Side-chain substitutions in a minibinder against SlyA

The starting design was a 66-residue helical minibinder, modelled against the bacterial transcriptional regulator SlyA with its first and third helices making most of the contact. All structures and outcomes here are computed predictions, and none was checked by experiment.

Target sequence: MYLKGTLNLTSHAEKRTHQSQTTSENRENTGKRIAAVARQWRTALDGRLKPTGLSQAKWLVLLDIKRQGEGRLQKELAKNLGVEGPTLVRTLDALEAIELVQRRSGITDRRAKTVHLTERAHALVGEVEQSAAHLREEILDGITSNDMEVFLTVLDRMSSNIKNLNQSSAD

Starting binder: DDDDDDDEFFFEAVKNIAREREGVDGDDARRAARAILSSLSEEQLAIAKFIFFPFGPKALAKFLSQ

In silico complex, binder last:
Amino acid sequence: MYLKGTLNLTSHAEKRTHQSQTTSENRENTGKRIAAVARQWRTALDGRLKPTGLSQAKWLVLLDIKRQGEGRLQKELAKNLGVEGPTLVRTLDALEAIELVQRRSGITDRRAKTVHLTERAHALVGEVEQSAAHLREEILDGITSNDMEVFLTVLDRMSSNIKNLNQSSAD
Amino acid sequence: DDDDDDDEFFFEAVKNIAREREGVDGDDARRAARAILSSLSEEQLAIAKFIFFPFGPKALAKFLSQ
């Protein structure tokens, strides 16, 4: 009796303490878990990009041209990417040499070069986008629509909380 | 080579963020960028690069401000 009664009290108290510690550990590990999954996802994507032979910098440039629209000025592309003009020029030279971009001089200002994707670049980006989409579906396999909705809502709440912290600190 | 491209783009993005935050240019911006990078753990540095390349310099700036 006294041993069983002791076990019940100990087990009940230990269960509450364990559950509280587990909840605290889960909250403490949330950021690390998000970062780890993000890294694992990127590593898988890099494996799908590796056969193209393009660096991440070259992909960043190609995707930005596609996203922002072709025919934008070279200097605006450098500004949007946050890099120096000469650094972008070297990358564009390499992309032009493998026929993924084409530069054209401006009509009124020959220094004002515009940047365009070639048909080969459009095809390559399309293949990679399709591979990225297939990878996404593989990674999300087995996740129900309800779980995904809850997950995205939680992510939105966390993003909003972080934004609120930055606004409060700006005072 | 390709790794040099990535490192150069990443450093310049950090430098631009430092320039915007500190109001500095040139060598002062480079020193500020190095200070930011030296304050990061190896894991944090890997995360910063992981954020920059798929999501761009604005996302990187958000990460570095935390």
């Amino acid at each position: 009796m006294y041993l069983k009664g002791t076990l019940n009290l100990t087990s009940h108290a230990e269960k509450r303490t364990h559950q509280s510690q587990t909840t605290s550990e889960n909250r403490e590990n949330t950021g690390k878990r998000i970062a780890a999954v993000a890294r694992q996802w990127r590593t898988a994507l890099d494996g799908r990009l590796k056969p193209t032979g393009l660096s991440q910098a070259k992909w960043l440039v190609l995707l930005d041209i596609k996203r922002q629209g072709e025919g934008r000025l070279q200097k605006e592309l450098a500004k949007n990417l946050g890099v120096e003009g000469p650094t972008l020029v070297r990358t564009l030279d390499a992309l032009e040499a493998i026929e993924l971009v084409q530069r054209r001089s401006g009509i009124t200002d020959r220094r004002a070069k515009t940047v365009h994707l070639t048909e080969r670049a459009h095809a390559l980006v399309g293949e990679v986008e399709q591979s990225a989409a297939h990878l996404r579906e593989e990674i999300l396999d087995g996740i129900t629509s309800n779980d995904m909705e809850v997950f995205l809502t939680v992510l939105d709440r966390m993003s909003s909380n972080i934004k609120n912290l930055n606004q409060s600190s700006a005072d | 080579d390709d790794d040099d491209d990535d490192d150069e783009f990443f450093f310049e993005a950090v430098k631009n963020i430092a320039r915007e935050r500190e109001g500095v240019d040139g060598d002062d911006a480079r020193r500020a960028a190095r200070a930011i990078l030296s304050s990061l753990s190896e894991e944090q540095l890997a995360i910063a690069k992981f954020i920059f390349f798929p999501f761009g310099p604005k996302a990187l700036a958000k990460f570095l401000s935390q």

On binder helix 1, Asp2 and Asp5 paired with target Lys58, Phe9 lay against a patch including target Ala57, Val61 and Val83, and Glu12 met the target loop around Glu84. On helix 3, Phe52 and Phe53 rested on target Leu60, and Phe50 reached target Arg42. Each candidate was compared with the reference, meaning the best design up to that point.

The first candidate was E12D/F52Y. Binder Glu12 had hydrogen-bonded to target Thr87 and the Glu84 backbone, while Phe52 touched target Leu60. Computed binding went up, and this became the reference. Asp12 kept those bonds with a shorter side chain, and Tyr52 stayed on Leu60 while adding a hydrogen bond to the backbone of target Leu81. That bond may have helped, though neither substitution was tried alone.

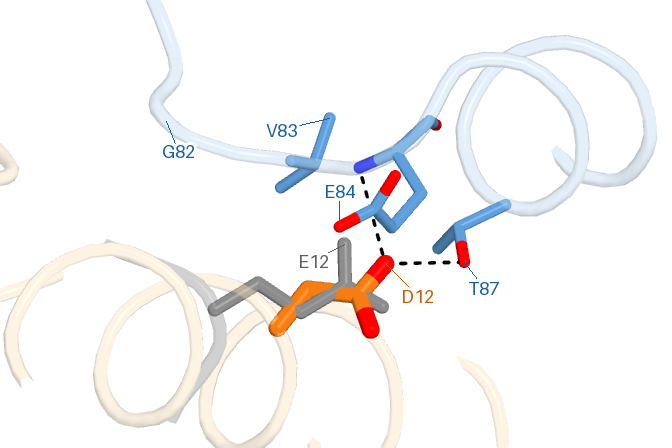
E12D beside target Val83, Glu84 and Thr87, with the old side chain gray, the new one orange and target residues blue. Dashes in these pictures mark polar contacts in a single prediction; the discussion ignores those that don't recur across predictions.

D12R/N16H changed that aspartate along with binder Asn16, which hydrogen-bonded to the backbone of target Gly82. The predicted loss was large, and no reliable pose emerged. Arginine cannot accept a hydrogen bond from a backbone amide as aspartate can, but the histidine may also have contributed.

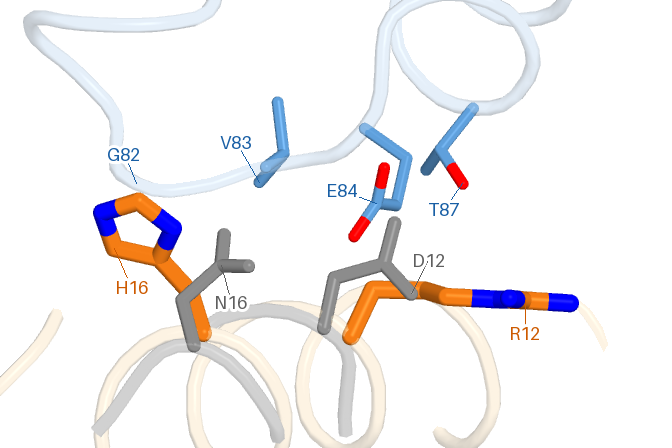
D12R/N16H laid onto the earlier design's pose, near target Gly82, Glu84 and Thr87.

A13E/Y52V replaced binder Ala13, whose backbone bonded to that of target Gly82, and Tyr52, the partner of target Leu60 and Leu81. This was a far poorer predicted binder and could not be placed with confidence. Glutamate might crowd the close approach to the loop, and valine lacks tyrosine's reach and hydroxyl.

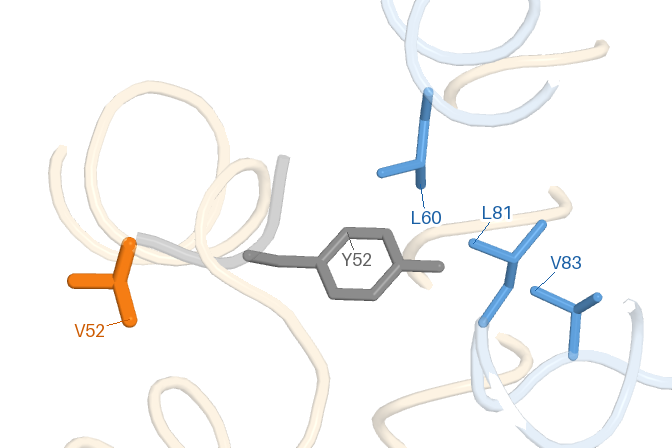
Y52V superimposed on the earlier design's pose, with target Leu60, Leu81 and Val83.

R19K/Y52W altered the same tyrosine and binder Arg19, which formed a salt bridge with target Glu84. Computed binding went down. Lys19 kept the bridge and Trp52 still met target Leu60, but the Leu81 bond disappeared and nearby packing shifted. Losing the hydroxyl is a plausible cause, though its effect was not isolated.

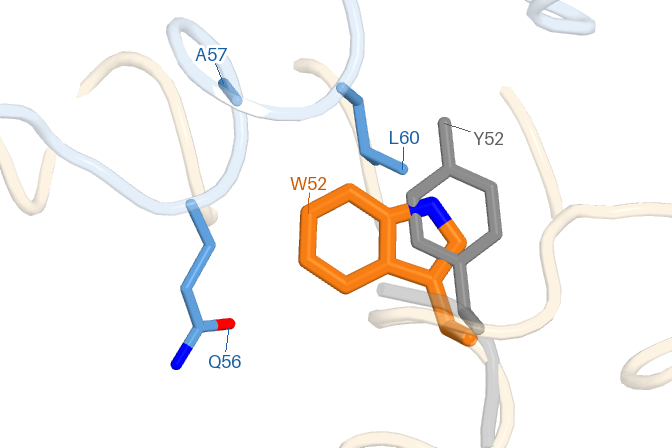
Y52W near target Gln56, Ala57 and Leu60, with the old binder laid onto the new pose.

D5E lengthened binder Asp5, which hydrogen-bonded to target Ser55, touched Ala57 and paired with Lys58. Computed binding was essentially unchanged, so Asp5 stayed. Glu5 preserved these interactions and added a hydrogen bond to target Thr91, while binder Phe9 lost contact with target Leu88. Either acid seemed to suit this site.

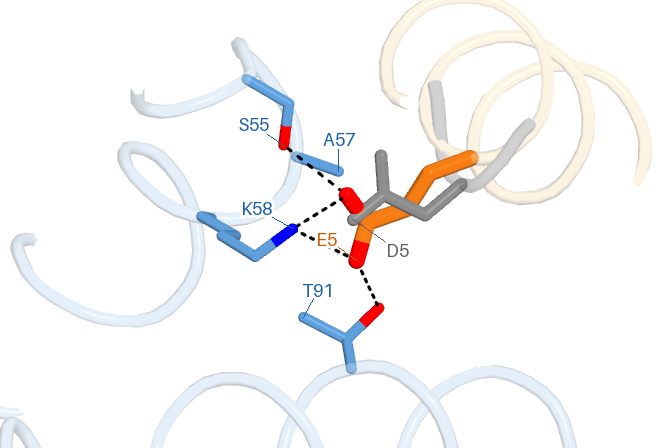
D5E among target Ser55, Ala57, Lys58 and Thr91.

F50W/F53I exchanged two binder rings, Phe50 against target Arg42 and Phe53 against target Gln56, Ala57 and Leu60. A large predicted loss followed, with no dependable pose. Tryptophan may have been too bulky, or branched isoleucine a poor replacement for a flat ring.

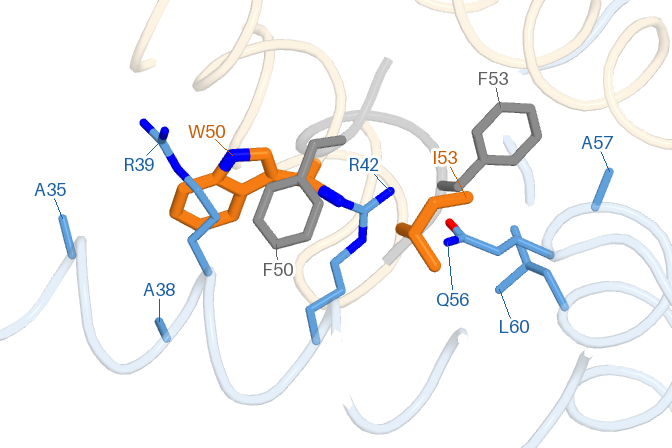
F50W/F53I with target Ala38, Arg42, Gln56, Ala57 and Leu60.

I47L/P57L involved binder Ile47, which had no persistent target contact, and Pro57 on helix 4, which touched target Leu81 and Gly82. The candidate was a better predicted binder, and both leucines were carried forward. Leu57 met the same partners, Leu47 made no lasting contact, and binder Asn16 now rested against Gly82 without its hydrogen bond. These contacts do not explain the gain, although leucine generally suits helices well.

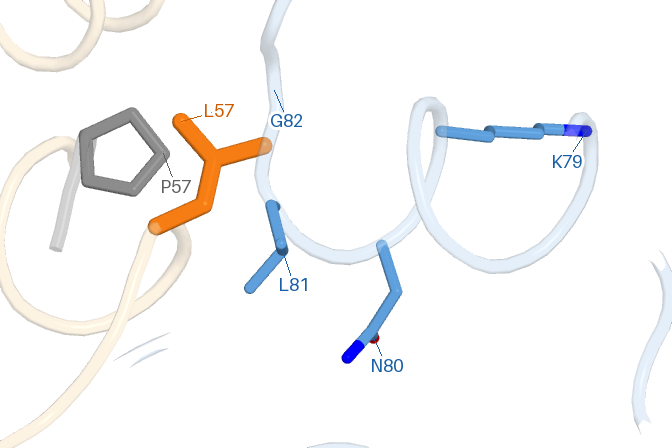
P57L beside target Lys79, Asn80, Leu81 and Gly82.

D12F/K15N removed binder Asp12, bonded to target Glu84 and Thr87, and binder Lys15, salt-bridged to Glu84. Computed binding fell sharply. Phe12 lay against target Val83 and Glu84 without the hydrogen bonds, and Asn15 only grazed Glu84. Nonpolar contact apparently could not replace the polar interactions at this loop.

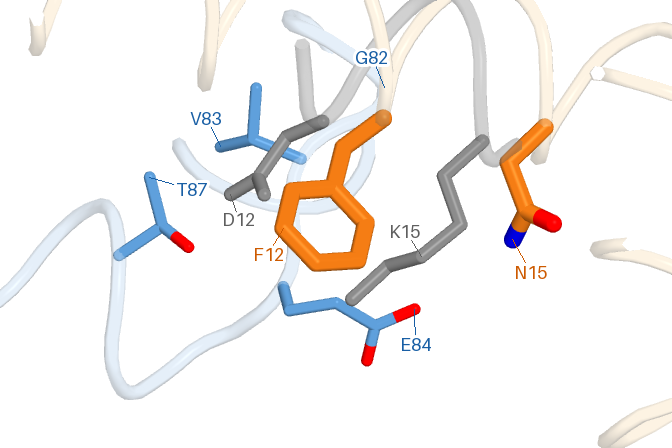
D12F/K15N facing target Val83, Glu84 and Thr87.

D12T changed only the aspartate that bridged target Glu84 and Thr87. This was a much poorer predicted binder, with no trustworthy placement. Asp12 therefore seemed important despite lying near the like charge of Glu84, perhaps because a lone hydroxyl cannot bond as a carboxylate does.

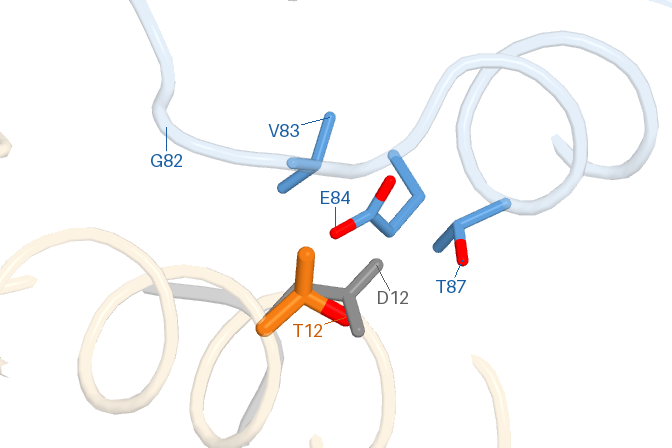
D12T laid onto the earlier design's pose, near target Val83, Glu84 and Thr87.

D12S put a smaller hydroxyl side chain in place of the same bridging aspartate. Computed binding went down steeply. Ser12 still touched target Val83 and bonded to the Glu84 backbone, but it lost Thr87, suggesting that the backbone bond alone was insufficient.

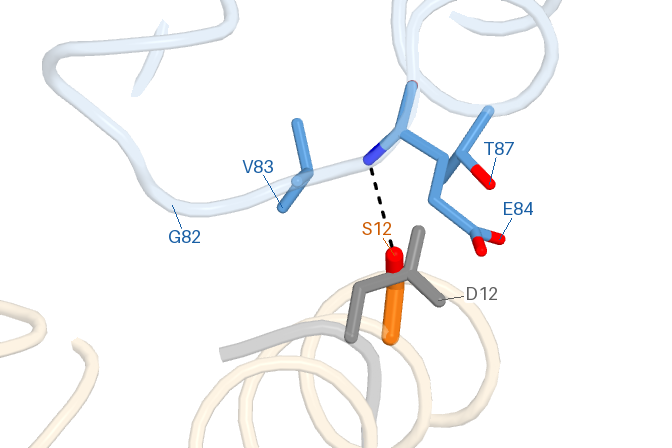
D12S beside target Val83, Glu84 and Thr87.

E8F replaced binder Glu8, the salt-bridge partner of target Arg90. The result was a predicted loss. Phe8 leaned against the arginine, but that packing was probably worth less than the charge pair.

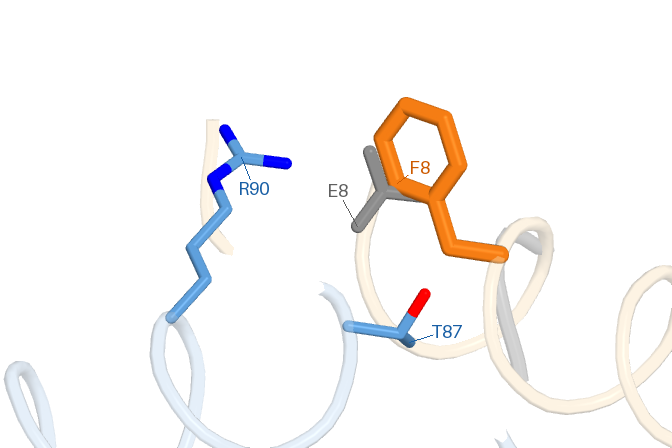
E8F with target Thr87 and Arg90.

D5K/F53P changed binder Asp5, paired with target Lys58, and Phe53, seated on target Gln56, Ala57 and Leu60. Computed binding dropped a long way, leaving the pose uncertain. Lysine would face a like charge, while proline would remove the aromatic ring and could distort helix 3, so either might be responsible.

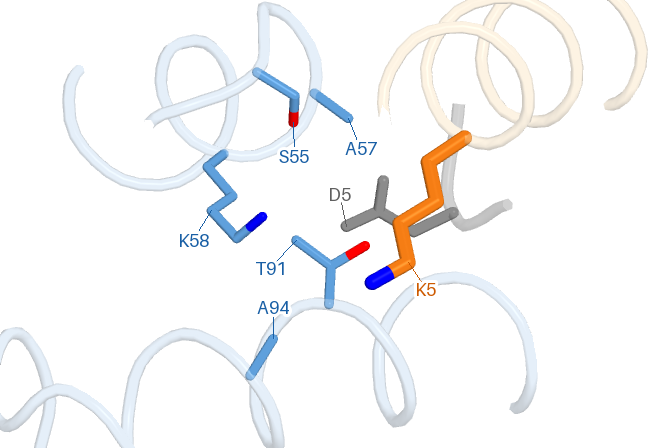
D5K near target Ser55, Ala57, Lys58 and Thr91.

A46S/F53Y added hydroxyls to binder Ala46, which just brushed target Arg39, and to Phe53 on the target's Leu60 patch. It was a poorer predicted binder. Ser46 found no stable partner, Tyr53 kept the old ring's contacts, and binder Phe9 lost touch with Leu60. The contacts gave no clear cause.

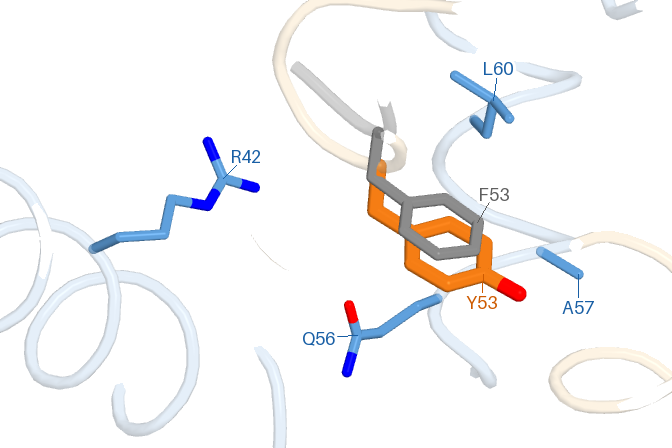
F53Y with target Arg42, Gln56, Ala57 and Leu60.

N16S/F53Y combined the same ring substitution with shortening binder Asn16, which lay against target Gly82. Computed binding again went down. Both new residues kept their predecessors' partners, and binder Phe9 again left target Leu60. The shared tyrosine is the natural suspect, perhaps because its hydroxyl gained no hydrogen bond to the target, but it was never tried alone.

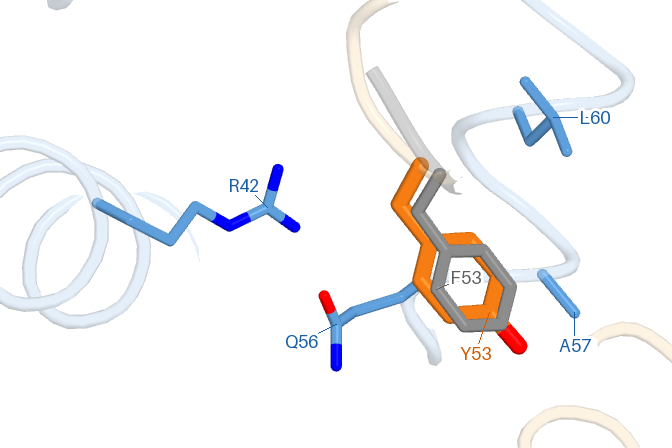
F53Y beside target Gln56, Ala57 and Leu60, with Arg42 also drawn.

L47R/F53L replaced binder Leu47, which lacked a consistent contact, and Phe53 on target Gln56, Ala57 and Leu60. The predicted loss was large, and no convincing pose was found. Leucine may have covered the patch poorly, or arginine may have been unwelcome near an already basic target helix.

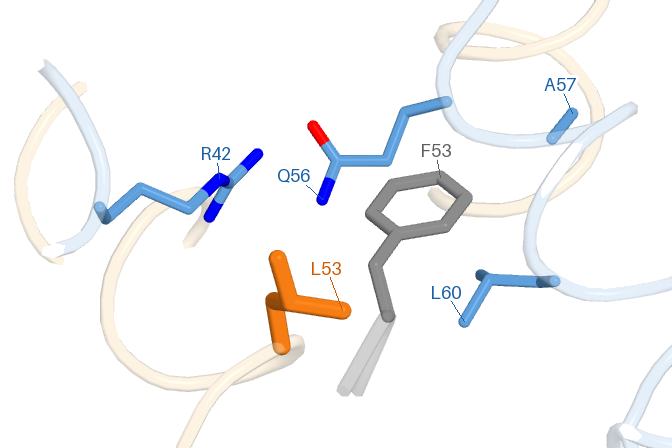
F53L near target Arg42, Gln56, Ala57 and Leu60.

D12Y/E43D changed the aspartate at target Glu84 and Thr87, plus binder Glu43, which formed a salt bridge with target Arg39. This gave a far poorer predicted binder. Tyr12 touched target Val83 and Glu84 but made neither hydrogen bond, and the shorter Asp43 scarcely reached Arg39. Both sets of lost polar interactions could have mattered.

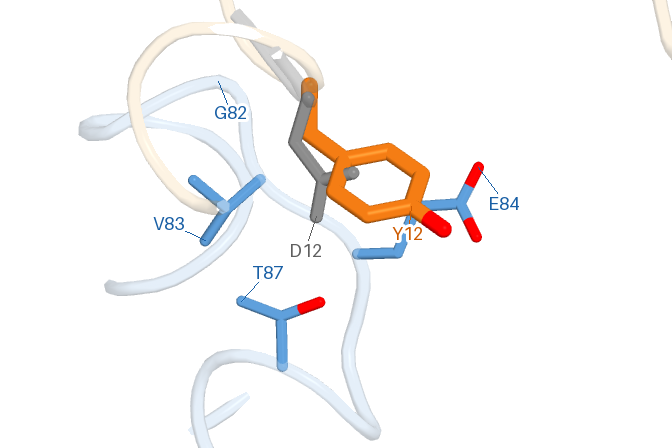
D12Y facing target Val83, Glu84 and Thr87.

P54S replaced binder Pro54, which only skimmed target Arg42 and Arg67. Computed binding went up, and Ser54 joined the reference. Its new hydrogen bond to Arg42 is a likely reason, possibly helped by removing proline from a helix. Binder Phe9 lost target Leu60 here too, so that contact appeared dispensable.

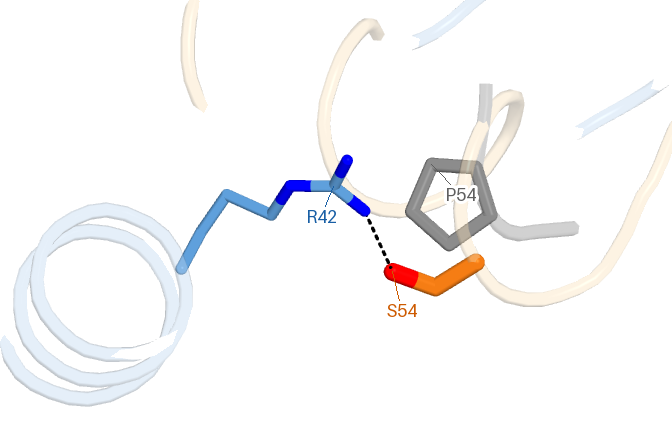
P54S beside target Arg42.

D12W/Q66Y replaced binder Asp12, still bonded to target Glu84 and Thr87, and the terminal Gln66, which had no regular partner. A large predicted loss resulted. Trp12 kept the Thr87 bond but lost the one to the Glu84 backbone, and binder Lys15 lost its salt bridge to Glu84. A new backbone hydrogen bond between Tyr66 and target Asn166 apparently did not compensate.

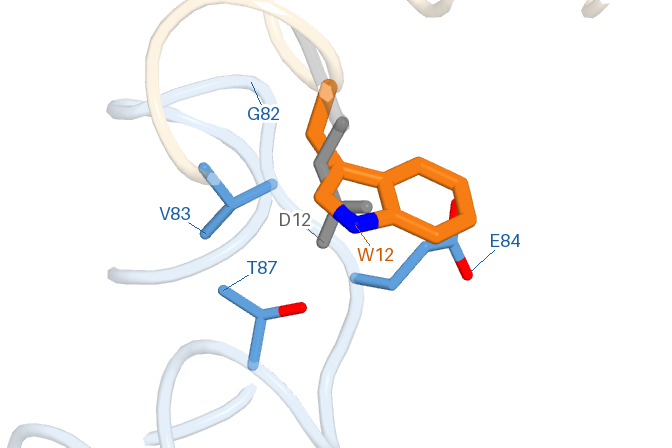
D12W near target Gly82, Val83, Glu84 and Thr87.

The best design overall carried E12D/I47L/F52Y/P54S/P57L. It was a far better predicted binder than the starting design, with a confidently modelled interface.

Final binder: DDDDDDDEFFFDAVKNIAREREGVDGDDARRAARAILSSLSEEQLALAKFIYFSFGLKALAKFLSQ

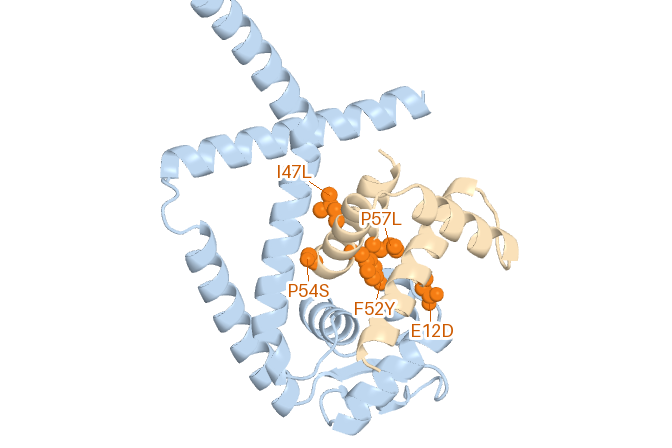
The final complex, with the target pale blue, the binder pale orange and side chains that differ from the start as orange spheres.

Against SlyA, the predictions favor a carboxylate at binder position 12 that bonds to both target Thr87 and the Glu84 backbone. Aspartate and glutamate each did so, and the best design used aspartate. They also favor complementary charges along helix 1: either acid at position 5 for target Lys58, glutamate at 8 for target Arg90, and basic residues at 15 and 19 for target Glu84.

For packing, the favored binder keeps Phe9, which was never varied, together with Phe50 and Phe53, and has leucines at 47 and 57, which in the final model met target Ala35 and Leu81 respectively. Hydroxyls appear useful where they add a hydrogen bond, as Tyr52 did with the target's Leu81 backbone and Ser54 with its Arg42. The predictions argue most directly against serine or threonine at 12 and phenylalanine at 8. Bulky residues at 12 and replacements for Tyr52 or Phe53 also look best avoided, though that evidence came only from paired substitutions.